Designing a nanobody against a DUF1844 protein

The target is a DUF1844 domain-containing protein from a Desulfobacteraceae bacterium. Its site is a largely hydrophobic surface formed by helices and the loops beside them. All structures and binding effects described here are computed, and none has been measured.

Target sequence: MKKDTDGRENGAAKETARPPLPEVNFSSFIFSLSSTALFHLGEIADPQTGEKKQDLPLAKHSIDTLGMLREKTKGNLSREEEKFLESILTELRLRYVKLTK

Starting nanobody (VHH): EVQLVESGGGLVQPGGSLRLSCAASGFTFSDYLMSWVRQAPGKGLEWVSYIFDLLNLINYADSVKGRFTISRDNSKNTLYLQMNSLRAEDTASYYCARSSLFSFGADVWGQGTLVTVSS

This is the structural model for those sequences.
Amino acid sequence: MKKDTDGRENGAAKETARPPLPEVNFSSFIFSLSSTALFHLGEIADPQTGEKKQDLPLAKHSIDTLGMLREKTKGNLSREEEKFLESILTELRLRYVKLTK
Amino acid sequence: EVQLVESGGGLVQPGGSLRLSCAASGFTFSDYLMSWVRQAPGKGLEWVSYIFDLLNLINYADSVKGRFTISRDNSKNTLYLQMNSLRAEDTASYYCARSSLFSFGADVWGQGTLVTVSS
Repeated sequence: MKKDTDGRENGAAKETARPPLPEVNFSSFIFSLSSTALFHLGEIADPQTGEKKQDLPLAKHSIDTLGMLREKTKGNLSREEEKFLESILTELRLRYVKLTK
Repeated sequence: EVQLVESGGGLVQPGGSLRLSCAASGFTFSDYLMSWVRQAPGKGLEWVSYIFDLLNLINYADSVKGRFTISRDNSKNTLYLQMNSLRAEDTASYYCARSSLFSFGADVWGQGTLVTVSS
């Protein structure tokens, strides 16, 4: 019973099984929409090219989608979900205004 | 090449502490939401904590609030989880995960590090 286990950082680490995907939940969905908005704001680099590009109309579209979700989910979110969505919208809108003003 | 490598797991008594580390390479670490996810034996995945610097967000599962602290050092490309007041139910494999930017869930994760909390 040699310990060893998996703790080895060497070897075929990339060949391990794919990580299980977490359950789909509201916060995970909102996060991925926010990263799309940040990408179009130029805050996140393209993972394949490493380049940052701005597309402000697409950023606004992504931010407005989050705004629509806030309205459609009003009264139906947990306290933590609501705070998460409000924080995200506040931060994204401030960044958008800074780039367009 | 994108990699995440966890370390710091082990055997610990109830009430003890451990600090997990996750060394990241091959991507712009600071752009990503990073998370700790755990899987107890025979159970499904449980998200433990998230940290996302670009929007100043940190969050914890209710089961660990007040006991665990997530942090990151972007200059060292390292994610941390300080685990205090450990309990038997914290026994699990702990995974460092990078959230996908454009789809749901994690797109890169490490091999996991085992934490066993036992008297």

Residues are numbered sequentially along each chain, not by an antibody scheme. At the start, the binder's CDR1 lies against target F31 and I44, its CDR2 against target L38, F84 and I88, and its CDR3 along the target helix from F29 to F39. Each round changes the binder and is compared with the reference, the best design so far, initially the starting nanobody.

1. D31->S in CDR1 and L57->V in CDR2 together leave predicted binding about the same. The serine still touches target I44 but lacks the aspartate's hydrogen bond to the backbone of target A45. The shorter valine keeps target F84 and loses I88. The pose shifts, and new contacts elsewhere, such as binder L55 with target L92, may offset these losses. Neither change is kept.

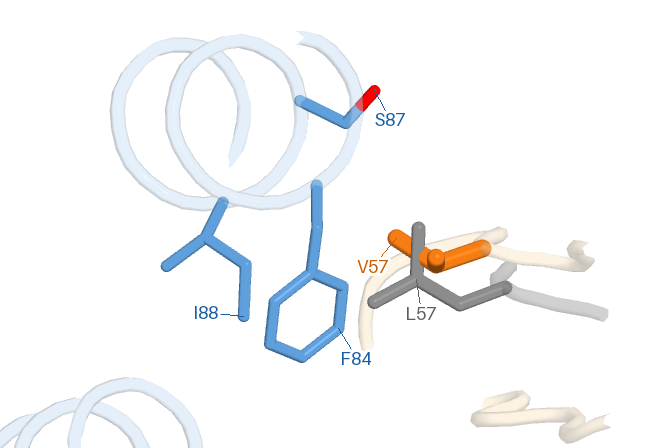
L57->V beside target F84, S87 and I88, with the old side chain in gray, the new one in orange and target residues in blue. Here and below, any dashes link polar atoms that lie close in one sampled model; the text counts only contacts that most of the models share.

2. L57->M, alone in CDR2, has no appreciable effect on predicted binding. Methionine covers target F84 and I88 as leucine does, so this patch appears to accept either hydrophobic chain. The pose moves, parting binder F104 from target S32. The reference stands.

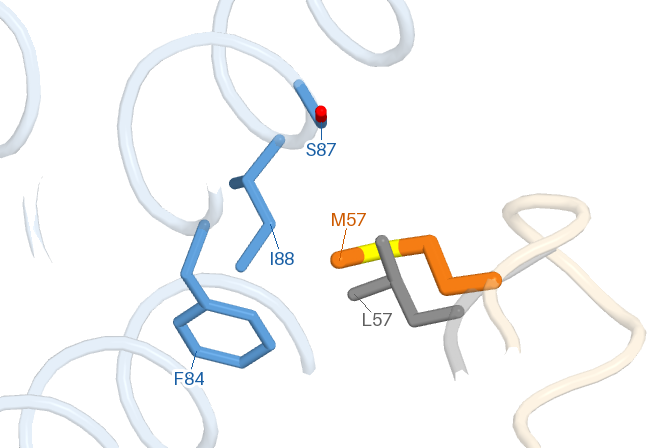
L57->M beside target F84, S87 and I88.

3. With F52->Y in CDR2, predicted binding is again essentially unchanged. The ring stays against target F31 and L38, and its hydroxyl allows a hydrogen bond to target S34. Such a bond may do little more than repay the cost of taking the hydroxyl out of water. The change is dropped.

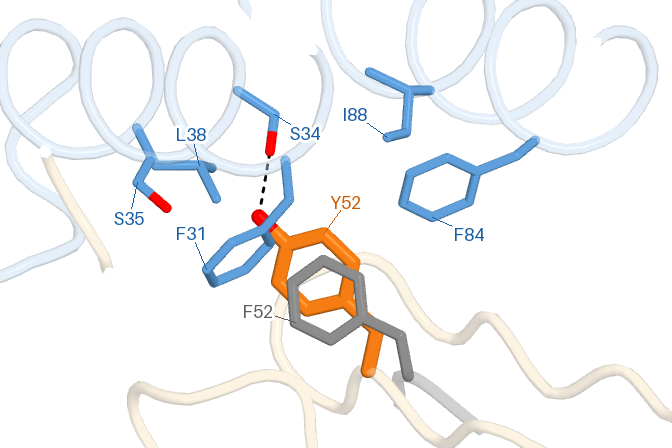
F52->Y among target F31, S34, L38 and I88.

4. The CDR3 pair F102->T and F104->P is predicted to strengthen binding. Binder F102 rests on target T36, F39 and P47, whereas the threonine only grazes target S32. The proline keeps target F29 and exchanges S32 for V24. In the shifted pose, the backbone of binder G105 hydrogen-bonds to target S28, while binder L54 leaves target L38 and I44. A less bulky, stiffer loop may seat better, though the two effects cannot be separated. This design becomes the reference.

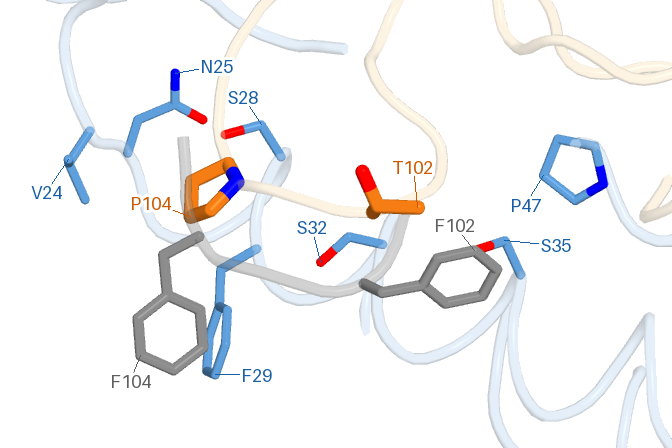
F102->T and F104->P near target V24, S28, F29, S32 and P47.

5. D31->S, now alone in CDR1, is predicted to weaken binding. Either residue touches target I44, so the local contacts do not explain the result. The pose shifts and binder P104 loses target V24, suggesting a cost paid in another loop. The aspartate stays.

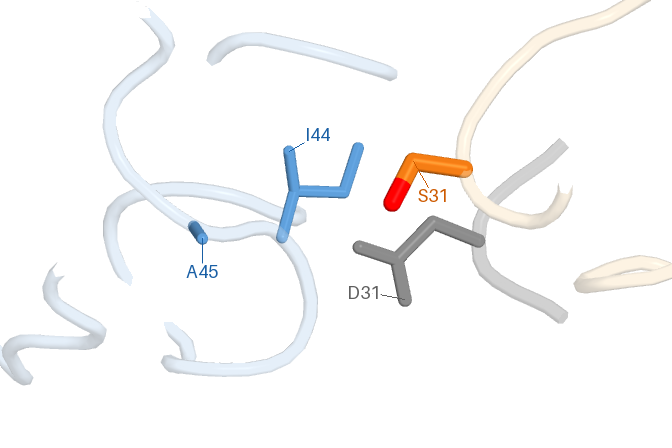
D31->S beside target I44 and A45.

6. Shortening L33->V in CDR1 is predicted to weaken binding. Leucine spans target F31 and F84, but valine reaches only F31. As the pose adjusts, binder Y50 moves from target F84 to F31, and binder S99 and L101 lose that target F31 contact. Valine seems too short to bridge the two rings, and the reference is retained.

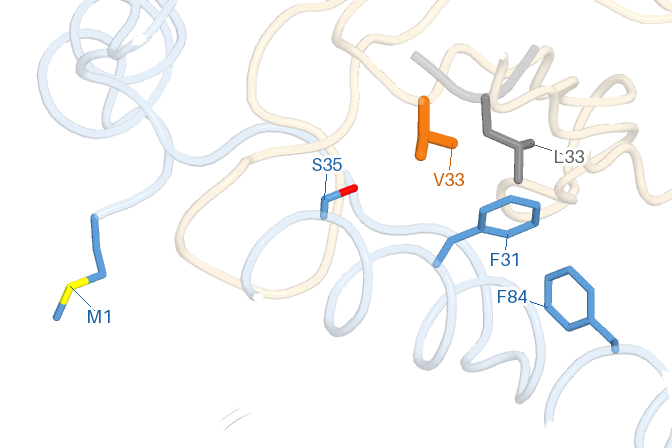
L33->V near target F31, S35 and F84.

7. Combining L57->M in CDR2 with G105->Y in CDR3 is predicted to strengthen binding. Methionine keeps the leucine's contacts with target F84, S87 and I88. Tyrosine gives up the glycine's backbone bond to target S28 but lays a ring against target P22 and V24. Binder P104 gains a backbone-to-backbone hydrogen bond with target N25, binder L101 reaches target P47, and binder D62 forms a salt bridge with target R79. Round 2 makes the tyrosine the likelier contributor, but it is not tested alone. Both changes enter the reference.

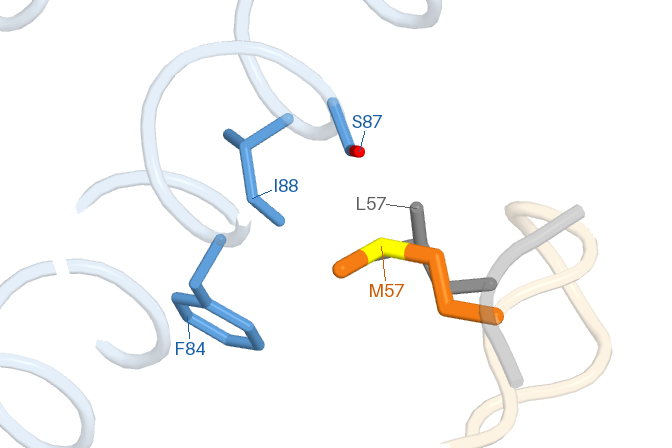
L57->M against target F84, S87 and I88.

8. L54->F in CDR2, together with D107->W in CDR3, is predicted to weaken binding severely. In the reference, the backbone of binder L54 hydrogen-bonds to target R95, and binder D107 has no stable contact with the target. The variant cannot be placed reliably on the target. Either large ring might crowd its surroundings or distort a loop, and both are discarded.

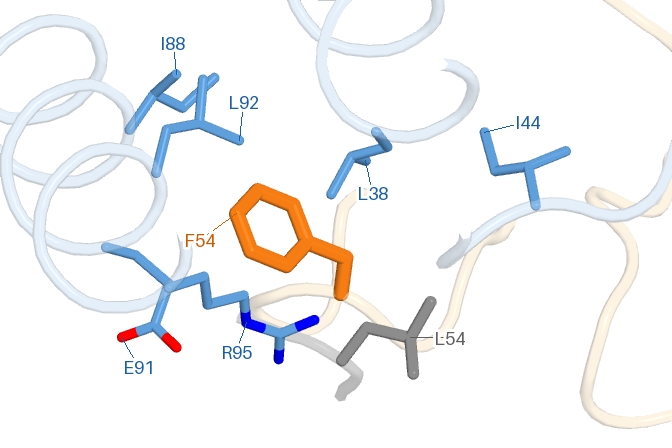
L54->F near target L38, I44, E91 and R95.

9. On the present reference, D31->S in CDR1 is predicted to weaken binding sharply. The serine keeps target I44 and even adds a hydrogen bond to the backbone of target A45. However, the pose shifts: binder L54 moves onto target L38, E43 and I44, while binder L33 loses target F84 and binder L55 loses target E91 and R95. The aspartate may help hold the whole nanobody in position, and it stays.

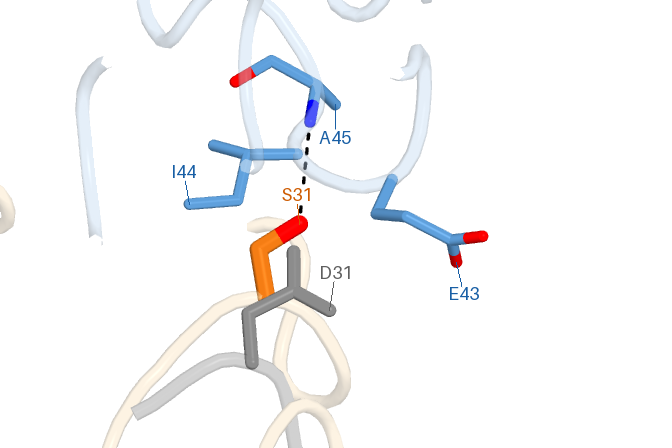
D31->S beside target E43, I44 and A45.

10. A106->M in CDR3 is predicted to strengthen binding. Alanine and methionine both make only glancing contact with target P22 and S28, so the contacts offer no explanation. The longer chain might support the loop from within, but that is conjecture. The methionine is carried forward.

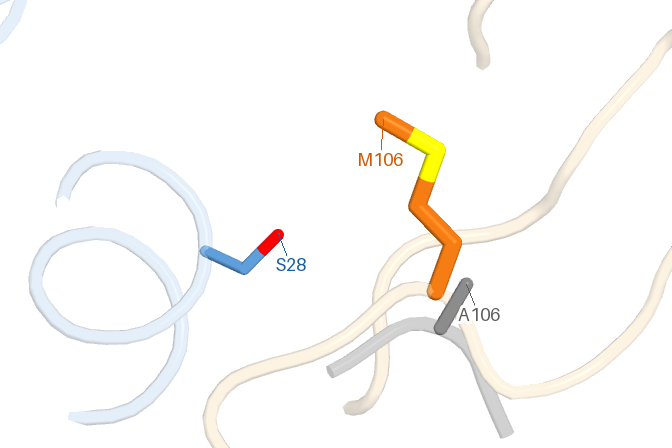
A106->M near target S28.

11. Two CDR2 changes, L54->S and N56->Q, are predicted to weaken binding greatly. Before them, binder L54 makes its backbone bond to target R95, and binder N56 brushes target E91 and R95. After them, no dependable pose emerges. A small polar serine may suit the nearby target L38 and I44 poorly, although the glutamine could equally be responsible. The reference holds.

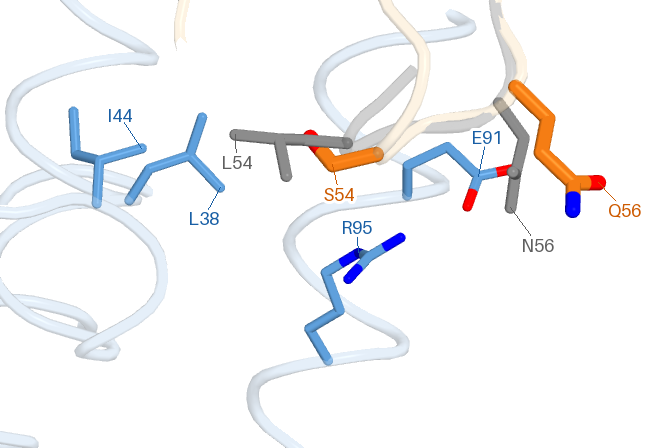
L54->S and N56->Q, laid onto the earlier design's pose, near target L38, I44, E91 and R95.

12. Pairing L33->M in CDR1 with F52->Y in CDR2 is predicted to weaken binding by a wide margin. Methionine still spans target F31 and F84. Tyrosine retains target F31 and L38, adds I88 and hydrogen-bonds to S34, while binder L55 loses target L92. These contacts do not account for so large a drop. The tyrosine is neutral in round 3, which casts some suspicion on the methionine, but the background differs. Neither is adopted.

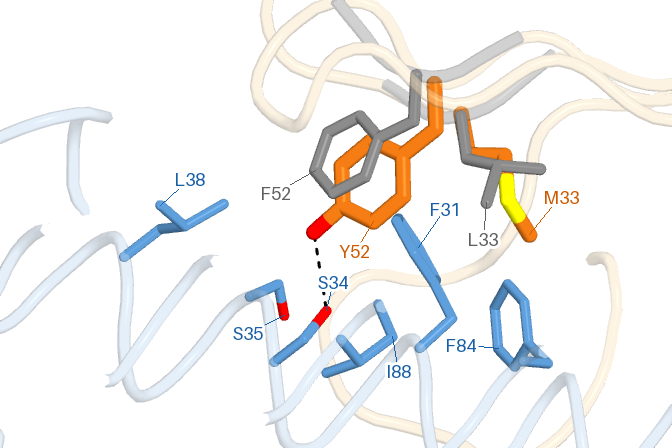
L33->M and F52->Y among target F31, S34, L38, F84 and I88.

13. F52->V and L54->M, both in CDR2, are predicted to weaken binding drastically. The reference sets the binder's F52 ring against target F31 and L38 and bonds the binder's L54 backbone to target R95. The variant has no trustworthy pose. Removing the ring could leave a hollow in the interface, though the methionine may also contribute. Both are set aside.

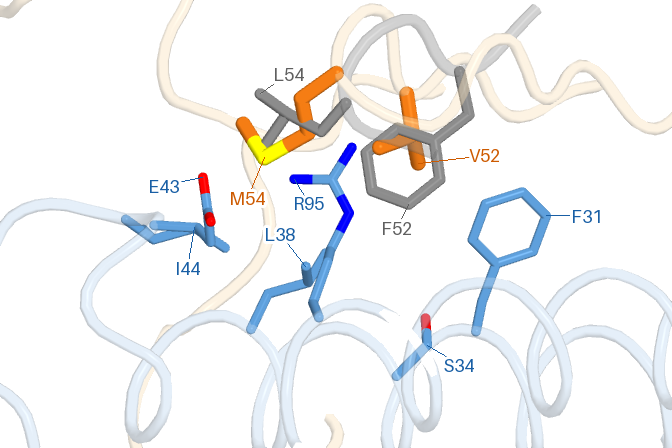
F52->V and L54->M near target F31, L38, I44 and R95.

14. L54->V, alone in CDR2, is predicted to strengthen binding. Valine preserves the backbone bond to target R95 and adds contact with target L38 and I44. Binder L55 also reaches target L38, and binder D31 regains its bond to the backbone of target A45. Leucine touches the same hydrophobic pair in some earlier poses, so the advantage may be that compact valine fits there without displacing its neighbors. This design is the new reference.

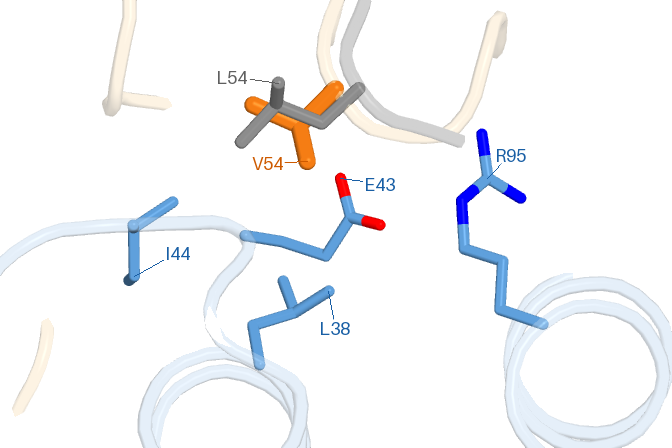
L54->V beside target L38, E43, I44 and R95.

15. With S100->Y in CDR3, binding is predicted to weaken steeply. The serine lies at the edge of contact with target F31 and S32, and the tyrosine variant yields no reliable pose. A large ring here may disturb the shape of CDR3. The serine remains.

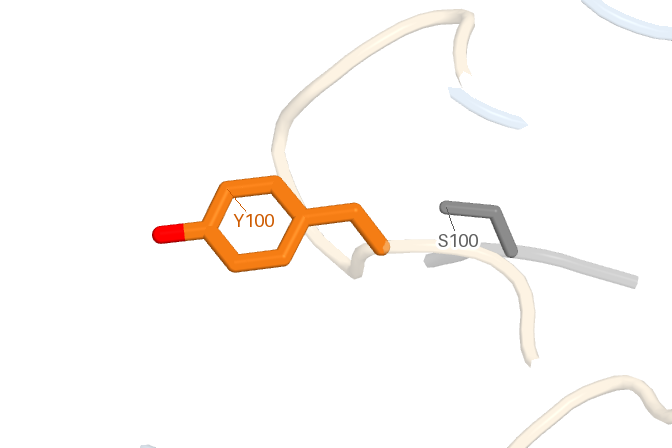
S100->Y, with no target residue close enough to be drawn.

16. The CDR2 changes L55->W and M57->V are predicted to weaken binding substantially. Tryptophan keeps the leucine's contacts with target L38, E91, L92 and R95 and spreads onto F84 and I88. Valine keeps target F84 but loses S87 and I88. The pose shifts, separating binder D31 from target A45, binder V54 from target I44 and binder P104 from target V24. Since V57 is tolerated in round 1, the bulky tryptophan may be wedging the surfaces apart, but it is not isolated. Both are rejected.

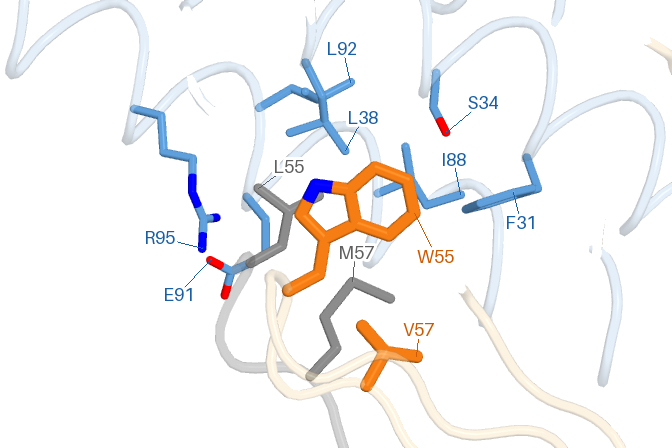
L55->W and M57->V near target L38, I88, E91, L92 and R95.

The best design is that of round 14, carrying L54->V, L57->M, F102->T, F104->P, G105->Y and A106->M. It is predicted to bind far more strongly than the starting nanobody, and its interface is modelled with confidence.

Final nanobody: EVQLVESGGGLVQPGGSLRLSCAASGFTFSDYLMSWVRQAPGKGLEWVSYIFDVLNMINYADSVKGRFTISRDNSKNTLYLQMNSLRAEDTASYYCARSSLTSPYMDVWGQGTLVTVSS

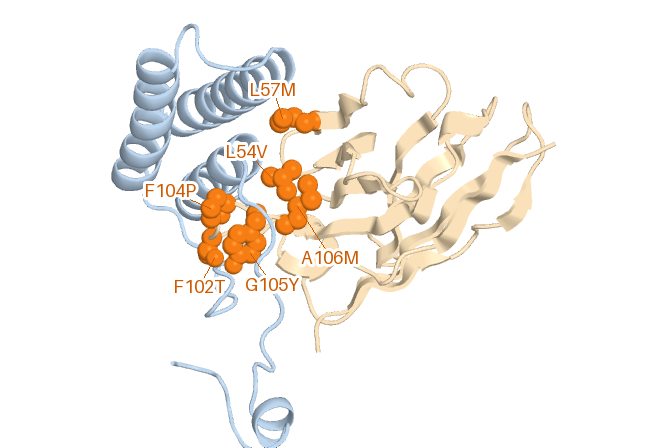
The final complex, with the target in pale blue, the binder in pale orange and side chains that differ from the start as orange spheres.

The predictions favor a binder that covers target F31, L38, F84 and I88 with closely fitted hydrophobic side chains. In the binder, this means a leucine at 33 long enough to bridge target F31 and F84, an aromatic ring at 52, leucine at 55, and methionine or leucine at 57. At the edge formed by target I44 and A45, they favor aspartate at binder 31 and compact valine at binder 54, whose backbone bonds to target R95.

In CDR3, the favored arrangement keeps binder L101 on target F31, S35 and P47, and places binder P104 and Y105 against the target loop from P22 to N25. Binder T102 accompanies the proline, and binder M106 helps for reasons the contacts do not show.

The predictions argue against serine at binder 31, valine at 33 and tyrosine at 100. They also count against large rings at binder 54, 55 and 107, serine or methionine at 54, glutamine at 56, methionine at 33 and valine at 52, although these appear only in paired changes. Throughout, an added contact or hydrogen bond is a poor guide by itself, and the predictions favor side chains that let all three loops sit on the target together.